# A Methionine on a Loop: Redesigning a Minibinder for an Arf-GAP Domain

Let me begin with a methionine. It sits on a surface loop of the target, long, flexible and greasy, and a binder that covers it has to bring something it can pack against. Around it the surface is more polar: threonines and serines, a short strand, and a helix with a glycine in its exposed face.

The target is an Arf-GAP domain-containing protein from Bilateria, a member of the family that switches off Arf GTPases by speeding up GTP hydrolysis. Nobody has made or tested any of the proteins I describe; the structures and the outcomes alike come from computation.

Target sequence: FSESALEGVGNGWTVTGAKRKQEEKHLKMLREMTSLPPNRKCFDCDQRGPTYANMTVGSFVCTTCSGILRGLNPPHRVKSISMTTFTQQEIEFLQKHSNEVCKHIWLGLYDDKSSVVPDFREPQKVKEFLQEKYEKKRW

Starting minibinder, 67 residues: SSRSPEEKEELKQAREIYLYYKEQIKKAKGDPAKRKKMERQFRQIISDATPRARIILRRKYRRLFLQ

Here is the predicted structure of the unmutated complex.
């Protein structure tokens, strides 16, 4: 039993209580961002209901793409929206980018009429697509 | 005793993470370095998680890597 164990028990005026309130505020802001139409789908595979933030580029992605992004070279830094905590600076970074800004940065030359769309059910094909996007910067 | 919406979401994500890494470990059969890389990635997911989510994720980790 240590003195530090008691610091987590208090009213909403303790450092622990203020930290929890800020975390709840940040989670609410993330949920509001992902409710906006550009952010309702995974930036990398278009599946609905993204669950991760890509902190390397500022996009919102699904769990499967978050795993693929960790395997790129260099790896992207990805964080679960619901299972991690975000700093104010991280929230602001996501607000400034989001999927819409990332589309202009990473898919600026993408033409849906001339480009091959991978079968997103095939994770290896998604990985190859993301290597074209992020490592080779094809678009 | 029903689970909160937050707990249900965490369980769903943990299951999705589990399934992803189960498949990656299967693909890494015969490649111990890739298997170790997958384990390091999962440990980082746990390290980044809130205390509550970490409990769920550690259970999945044990199922994947310690059996």
């Amino acid at each position: 039993f240590s003195e530090s164990a008691l610091e987590g028990v208090g009213n909403g005026w303790t450092v622990t209580g203020a930290k929890r309130k800020q975390e709840e505020k940040h989670l609410k802001m993330l949920r509001e961002m992902t409710s906006l139409p550009p952010n309702r789908k995974c930036f990398d595979c278009d599946q609905r209901g993204p669950t991760y933030a890509n902190m390397t580029v500022g996009s919102f992605v699904c769990t499967t793409c978050s795993g693929i992004l960790r395997g790129l070279n260099p790896p992207h830094r990805v964080k679960s929206i619901s299972m991690t905590t975000f700093t104010q600076q991280e929230i602001e970074f996501l607000q400034k980018h989001s999927n819409e800004v990332c589309k202009h940065i990473w898919l600026g030359l993408y033409d849906d009429k001339s480009s091959v769309v991978p079968d997103f059910r095939e994770p290896q094909k998604v990985k190859e697509f993301l290597q074209e996007k992020y490592e080779k910067k094809r678009w | 005793s029903s689970r909160s919406p937050e707990e249900k979401e965490e369980l769903k994500q943990a299951r999705e993470i589990y399934l992803y890494y189960k498949e990656q470990i299967k693909k890494a059969k015969g490649d111990p370095a890739k298997r170790k890389k997958m384990e390091r990635q999962f440990r980082q997911i746990i390290s980044d998680a809130t205390p509550r989510a970490r409990i769920i994720l550690r259970r999945k980790y044990r199922r994947l890597f310690l059996q």

The methionine is M83 of the target, in the loop S82 to T85. Beside it are the strand residues T51 and Y52, and then the helix that carries T63, T64, G67, I68 and R70. The starting binder is a three-helix protein. Its helix 1 does most of the work: E10 and Q13 lie over the target's M83, E16 reaches T63, and Y20 lies on T64, G67 and I68. Helix 2 places Q41 and I45 against R70. T50, in the loop before helix 3, pairs backbone to backbone with M83, and A53 and L57 of helix 3 cover the same methionine.

Each mutant is compared with the running best, which at first is this starting design.

## Q13V with A49N

The first mutant carries two substitutions, Q13V in the middle of helix 1 and A49N in the loop before helix 3. Together they are predicted to be strongly deleterious, so the running best stays as it is. Before the change, Q13 packs on the target's T51 and M83 and hydrogen-bonds to S80 and S82, while A49 only grazes M83 and T84. Afterward the model finds no trustworthy placement for either new side chain, so there are no new contacts to read. Valine gives up glutamine's hydrogen bonds and asparagine puts a polar group beside a greasy residue, but the pair cannot tell us which matters.

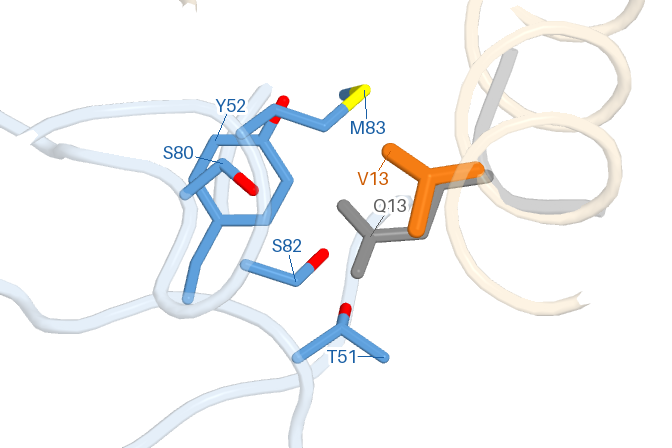
Close-up of Q13V laid onto the earlier design's pose, with the old side chain in gray, the new one in orange and the target's T51, Y52, S80, S82 and M83 in blue. Throughout, dashed lines are the polar contacts of just the one model drawn; the text counts only contacts that most of the models share.

## E16Q

Next comes a single substitution on helix 1, E16Q, which swaps a carboxylate for an amide of nearly the same size. It is expected to reduce affinity, and E16 stays. The contacts do not show why: glutamine, like glutamate, hydrogen-bonds to the target's T63 and packs against it. What does change is the negative charge, so I would infer, cautiously, that the charge itself has some value here.

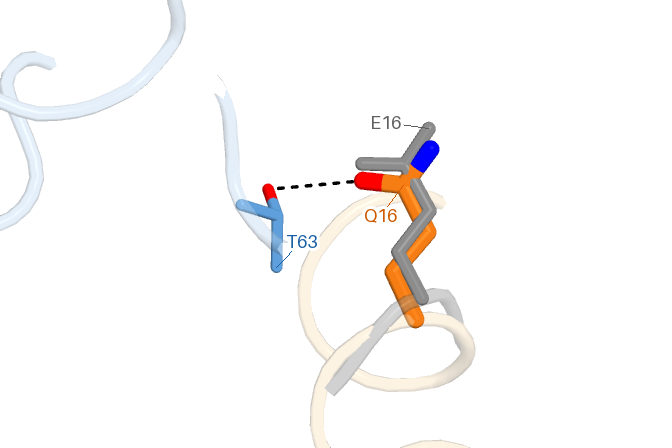
Close-up of E16Q with the target's T63.

## K22A with T50I

This mutant pairs K22A, on helix 1, with T50I, in the loop before helix 3. The calculation favors it, and both substitutions are carried forward into a new running best. K22 has no lasting contact with the target, and neither does the alanine that replaces it. Position 50 is different. T50 packs on the target's T84 while its backbone pairs with that of M83; I50 keeps the backbone pairing and the T84 contact, and adds packing on M83 itself. A larger, fully hydrophobic side chain next to a methionine is a plausible source of the gain, although K22A came along and its share is not isolated.

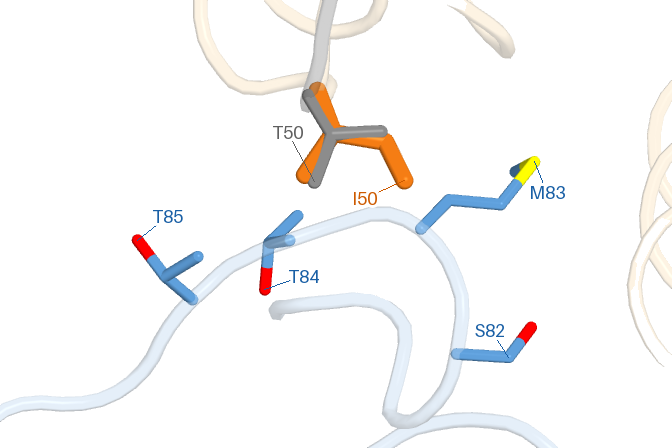
Close-up of T50I with the target's S82, M83, T84 and T85.

## E10K with E16D

Two acidic positions on helix 1 change together here: E10K reverses a charge, and E16D keeps the charge but shortens the side chain. The pair is predicted to destabilize the complex, and neither substitution is kept. E10 packs on the target's M83, whereas K10 makes only passing contact with S82 and M83. E16 both packs on T63 and hydrogen-bonds to it, whereas D16 keeps the packing and loses the hydrogen bond. Elsewhere, the binder's E9 gains a salt bridge with the target's R31, evidently not enough to compensate. Aspartate's shorter reach probably explains the missing hydrogen bond, but the blame cannot be divided between the two positions.

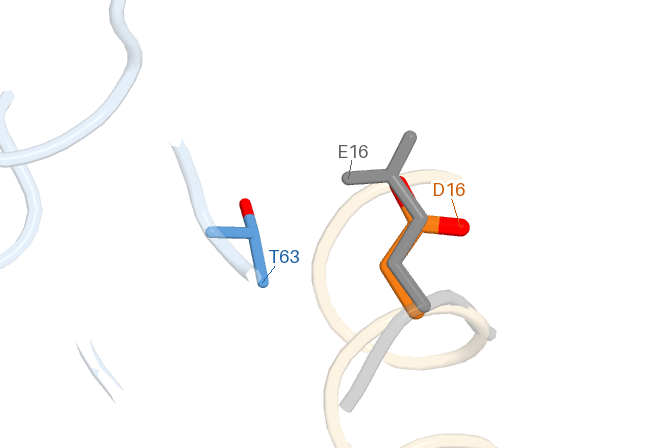
Close-up of E16D with the target's T63.

## E6D

E6D, near the start of helix 1, is another shortened acid. This one is predicted to be neutral, and the running best keeps E6. The glutamate forms a salt bridge with the target's R31, and so does the aspartate. With the charge and the partner both preserved, a flat result is what one might expect.

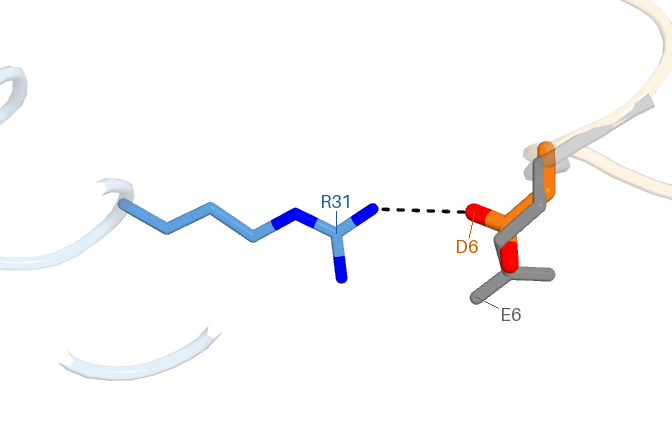
Close-up of E6D with the target's R31.

## I17L

I17L, in the middle of helix 1, only rearranges the carbons of an aliphatic side chain. It is expected to enhance affinity, and L17 joins the running best. The isoleucine lies near the target's Y52, T63 and M83 without settling firmly on any of them; the leucine packs properly on T63. There is a cost, since the binder's Y20 loses its hydrogen bond to the backbone of I68. The inference is that leucine's different branching lets it meet T63 better, and that this outweighs the lost bond.

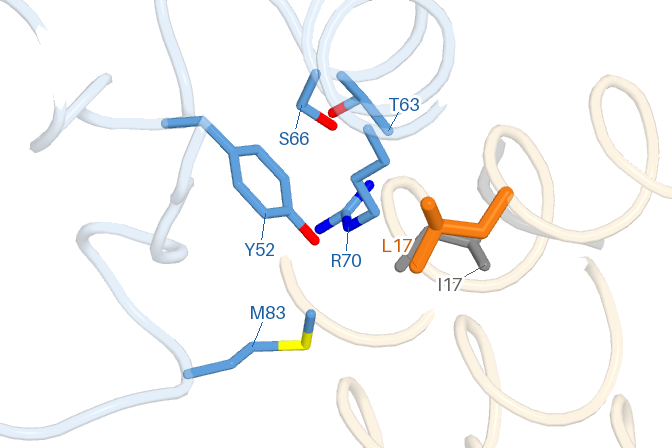
Close-up of I17L with the target's Y52, T63, S66, R70 and M83.

## E9Y with Y21L

The next mutant trades an acid for an aromatic residue, E9Y, and an aromatic residue for an aliphatic one, Y21L, both on helix 1. The calculation strongly disfavors the combination, and both original residues remain. Neither had much to lose: E9 brushes the target's T51 and S82, and Y21 brushes R70. In the mutant, the model cannot place either new side chain with confidence. Tyrosine is much bulkier than glutamate and might crowd the polar surface near S82, but with two changes and no reliable pose that is only a guess.

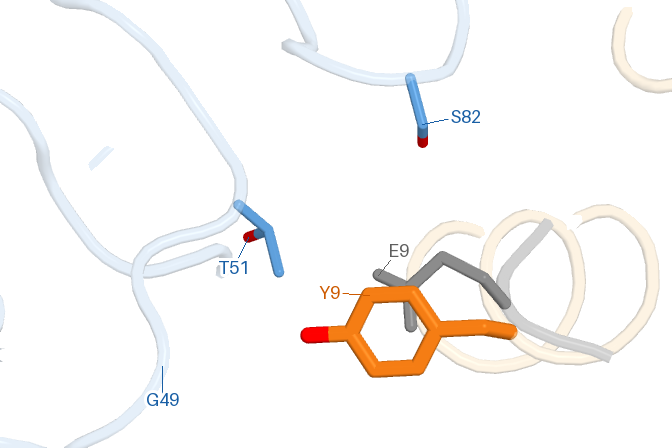
Close-up of E9Y with the target's G49, T51 and S82.

## E10N with Y20F

Here E10N comes with Y20F, which removes only the hydroxyl group of the tyrosine on helix 1. Against the running best the pair is predicted to be neutral, and it is not carried forward. N10 still packs on the target's M83 and gains a hydrogen bond to S82. F20 still packs on G67 and I68 but loses the hydrogen bond that Y20 makes to the backbone of G67. The binder's Q41 also lets go of R70. The gain and the losses may offset one another, though a pair cannot prove it.

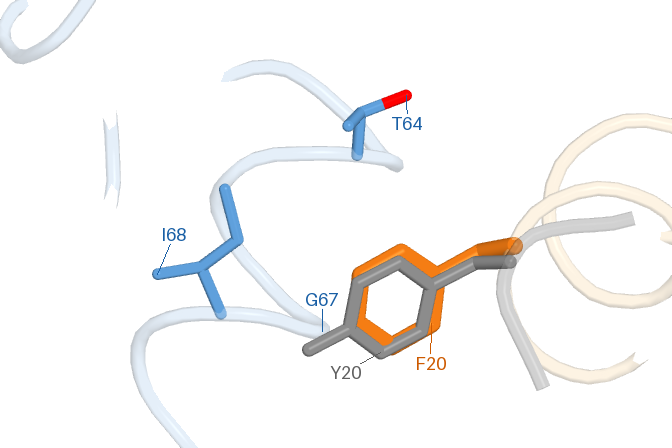
Close-up of Y20F with the target's T64, G67 and I68.

## Q13M with A53F

Two larger hydrophobic side chains arrive together: Q13M on helix 1 and A53F on helix 3. This mutant is predicted to be severely destabilized, so Q13 and A53 stay. Both new residues do pack on the target's M83. Even so, M13 gives up T51 and the hydrogen bonds to S80 and S82, taking Y52 in exchange, and the damage spreads. E16 and L17 both lose their packing on T63, and Y20 loses I68, while E9 picks up M83. One reading is that the added bulk, most obviously at position 53, pushes helix 1 out of register with the target. The two substitutions are not separated, so that remains an inference.

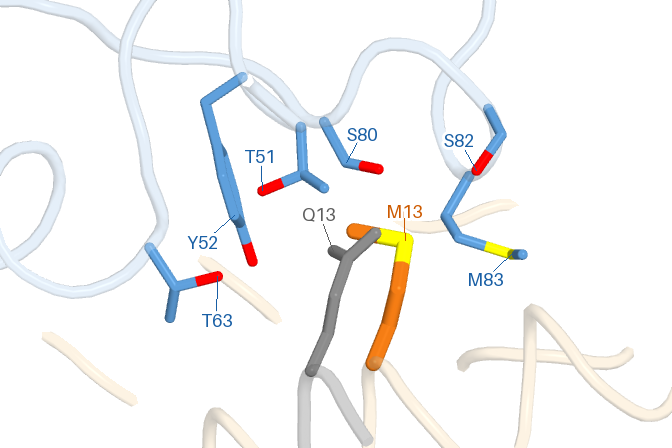
Close-up of Q13M with the target's T51, Y52, T63, S80, S82 and M83.

## Y20D with A53S

Y20D replaces a large aromatic residue with a small charged one, and A53S adds a hydroxyl group on helix 3. Together they are expected to reduce affinity greatly, and the running best is unchanged. S53 packs on the target's M83 just as A53 does. Y20, by contrast, packs on G67 and I68 and hydrogen-bonds to the backbone of G67, while D20 merely grazes G67 and R70. Losing that broad aromatic surface is the likelier reason, although A53S has not been tried alone.

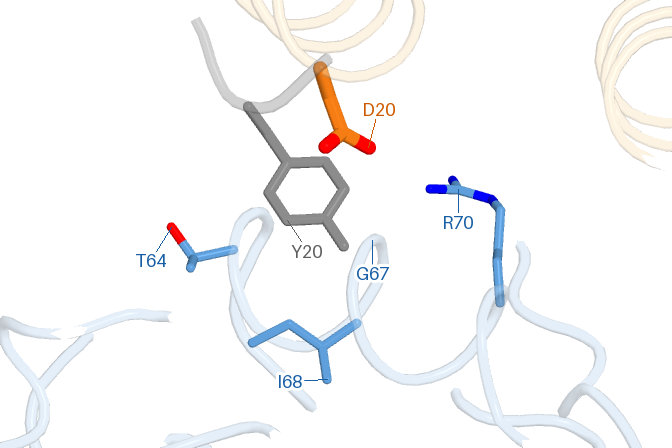
Close-up of Y20D with the target's T64, G67, I68 and R70.

## Y20L

Y20L now changes the same tyrosine by itself, keeping a hydrophobic side chain but removing the ring. It is predicted to be deleterious, and Y20 stays. On paper the leucine looks busy, packing on the target's T64, G67, I68 and P123. It has no hydrogen bond to the backbone of G67, however, and over on helix 3 the binder's L57 loses M83. The flat aromatic ring may simply suit the glycine surface better than a branched aliphatic chain does.

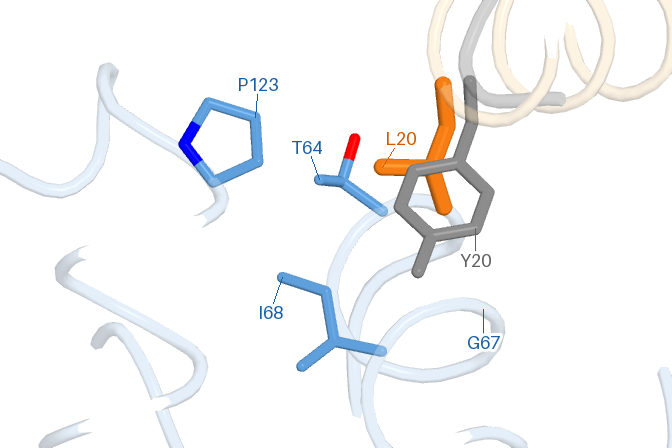
Close-up of Y20L with the target's T64, G67, I68 and P123.

## I45L with I50K

This mutant combines I45L on helix 2 with I50K in the loop. The calculation disfavors it, and both isoleucines remain. L45 packs on the target's R70 exactly as I45 does. K50 keeps the backbone pairing with M83 and the packing on M83 and T84, then adds T85 and a side-chain hydrogen bond to the backbone of S82. Y20 even regains its bond to the backbone of I68. The contacts grow while the prediction worsens, so they do not explain the result. Placing a charged lysine beside a methionine may carry a cost that a contact list does not reveal.

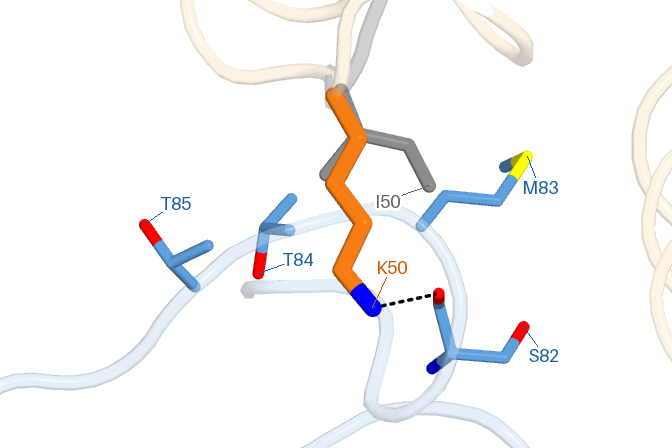
Close-up of I50K with the target's S82, M83, T84 and T85.

## K27Q

K27Q sits toward the far end of helix 1 and removes a positive charge. It is predicted to make no real difference, and K27 is retained. The lysine only skims the target's Q124, and the glutamine has no lasting contact at all. A residue at the edge of the interface has little to contribute either way.

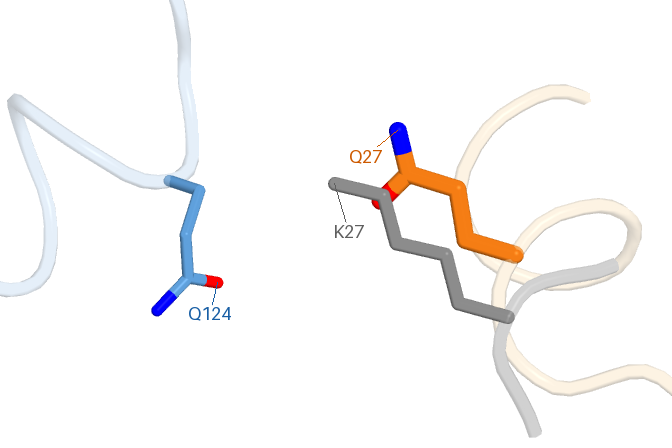
Close-up of K27Q with the target's Q124.

## Y20F

Y20F returns, this time without a partner. On its own it is predicted to be neutral, and the tyrosine stays in the running best. F20 keeps the packing on the target's G67 and I68 and loses the hydrogen bond to the backbone of G67. Set beside Y20L, this suggests that the aromatic ring carries most of the value at this position and the hydroxyl group rather little.

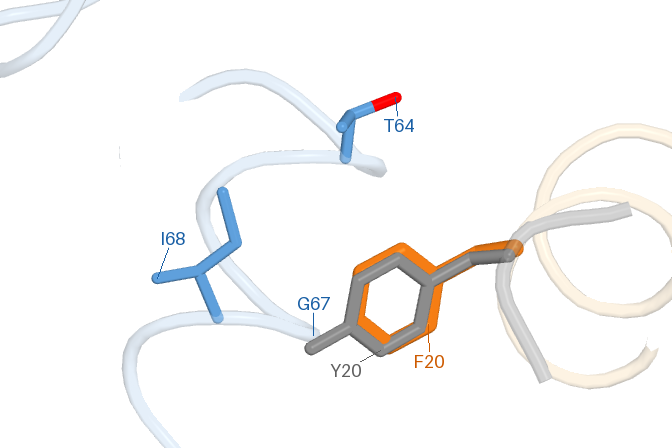
Close-up of Y20F with the target's T64, G67 and I68.

## Q13V

Q13V also returns alone, now in a background that already contains A22, L17 and I50. It is predicted to stabilize the complex, and V13 enters the running best. Q13 packs on the target's T51 and M83 and hydrogen-bonds to S80 and S82; V13 keeps the packing and drops both hydrogen bonds. The likely explanation is that a purely hydrophobic side chain sits more comfortably against the methionine than a polar one that must be stripped of water. Looking back at the first mutant, suspicion shifts toward A49N, but the background has changed too, so the case stays open.

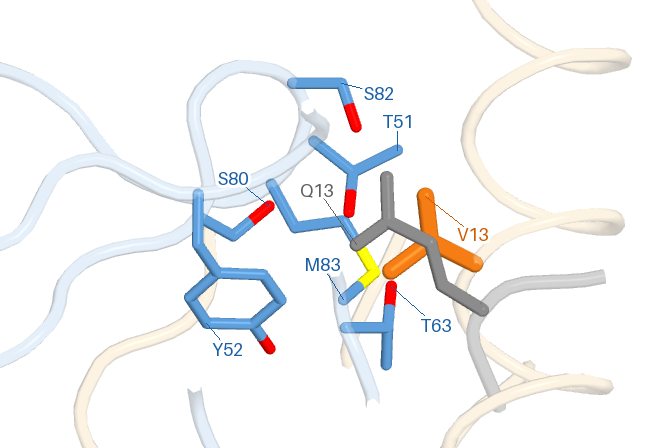
Close-up of Q13V with the target's T51, Y52, T63, S80, S82 and M83.

## E16Q with I50R

E16Q is now joined by I50R, which puts a long, positively charged side chain in the loop. The pair is predicted to leave affinity about where it was, and neither substitution is adopted. Q16 again keeps both its hydrogen bond to the target's T63 and its packing there. R50 retains what I50 had, then adds packing on T85 and a side-chain hydrogen bond to the backbone of S82. Those extra contacts may offset a cost from E16Q, which looked unfavorable alone in the original design, but the different background could also be responsible.

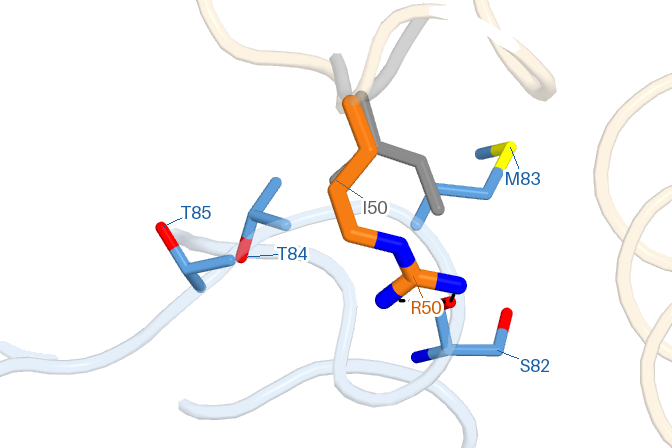
Close-up of I50R with the target's S82, M83, T84 and T85.

## E10V

E10V exchanges an acid on helix 1 for a small hydrophobic residue. The predicted effect is neutral, and E10 stays. E10 packs on the target's M83; V10 packs on M83 and S82. At the same time, the binder's R52 ends up near the target's R20, two positive charges close together. That mild repulsion might cancel the benefit of the extra packing.

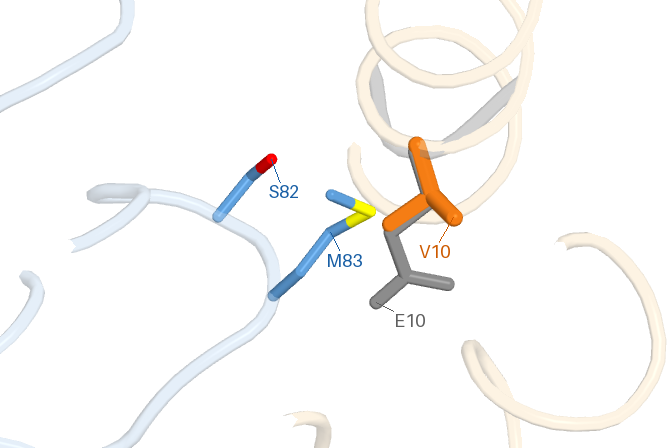
Close-up of E10V with the target's S82 and M83.

## E16N

With E16N, the acid facing T63 becomes both shorter and uncharged. The substitution is predicted to be highly destabilizing, and E16 is kept. N16 still packs on the target's T63, but the hydrogen bond is gone. E9 gains a salt bridge with R31, which does not rescue the mutant. Losing reach and charge at once is a reasonable explanation.

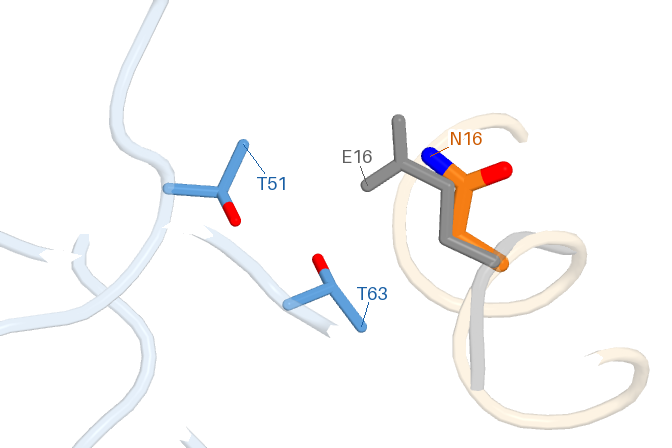
Close-up of E16N with the target's T51 and T63.

## E16Y

E16Y puts a large aromatic side chain at the same position. It too is strongly disfavored by the calculation, and the glutamate remains. E16 packs on and hydrogen-bonds to the target's T63, whereas the model offers no dependable position for Y16. The ring is probably too bulky for a spot that a slim acid fills, but without a reliable pose this is an inference from size alone.

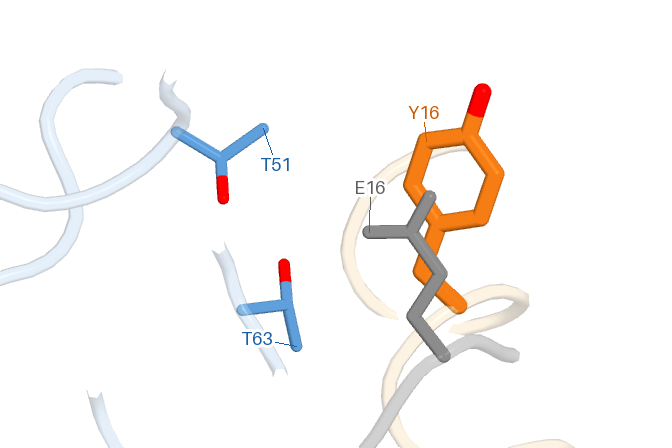
Close-up of E16Y with the target's T51 and T63.

## The design that remains

The overall best is therefore the starting design with K22A, T50I, I17L and Q13V. It is predicted to bind far better than the design we began with.

Final sequence: SSRSPEEKEELKVARELYLYYAEQIKKAKGDPAKRKKMERQFRQIISDAIPRARIILRRKYRRLFLQ

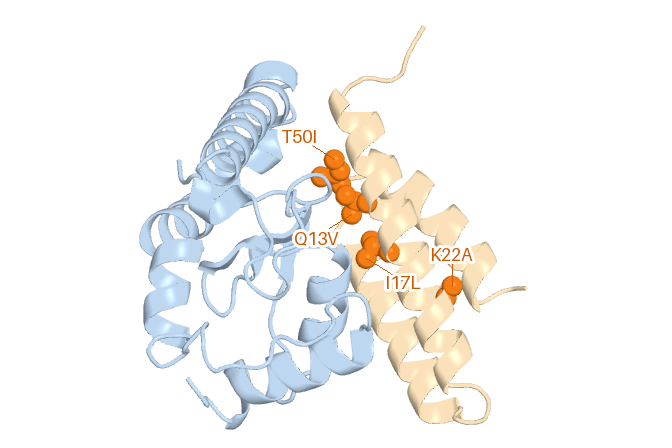
The whole final complex, with the target in pale blue, the binder in pale orange, and the side chains that differ from the start as orange spheres.

## What this target wants from a binder

The predictions favor a hydrophobic cover over the target's M83. In the final model V13, I50, A53 and L57 all pack on it, with E10 alongside. Valine at 13 is the clearest case, since it was favored alone. Isoleucine at 50 is promising but arrived with K22A. Lysine and arginine at 50 gained contacts without any predicted improvement, each in a pair. Position 53 is best left as alanine for now: serine and phenylalanine appeared only in pairs that fared badly, so neither is condemned by itself.

Next to the target's T63, the predictions favor a glutamate at 16, long enough to hydrogen-bond and carrying a negative charge. Asparagine and tyrosine are the ones to avoid; aspartate is doubtful, and glutamine is at best tolerated. Leucine at 17 supports the same threonine.

Over the target's G67 and I68, position 20 calls for an aromatic ring. Tyrosine and phenylalanine are predicted to be nearly equivalent, leucine is worse, and aspartate fell far behind in a pair. On helix 2, Q41 and I45 rest on R70, and nothing tried gives a reason to move them.

The rim is more forgiving. Position 10 accepts valine alone and asparagine in a pair, position 6 accepts either acid, and K27 seems dispensable. The broader lesson is that more contacts do not guarantee a better prediction. Here, the character of the side chain, greasy over the methionine, acidic by T63 and aromatic over the glycine, is the better guide.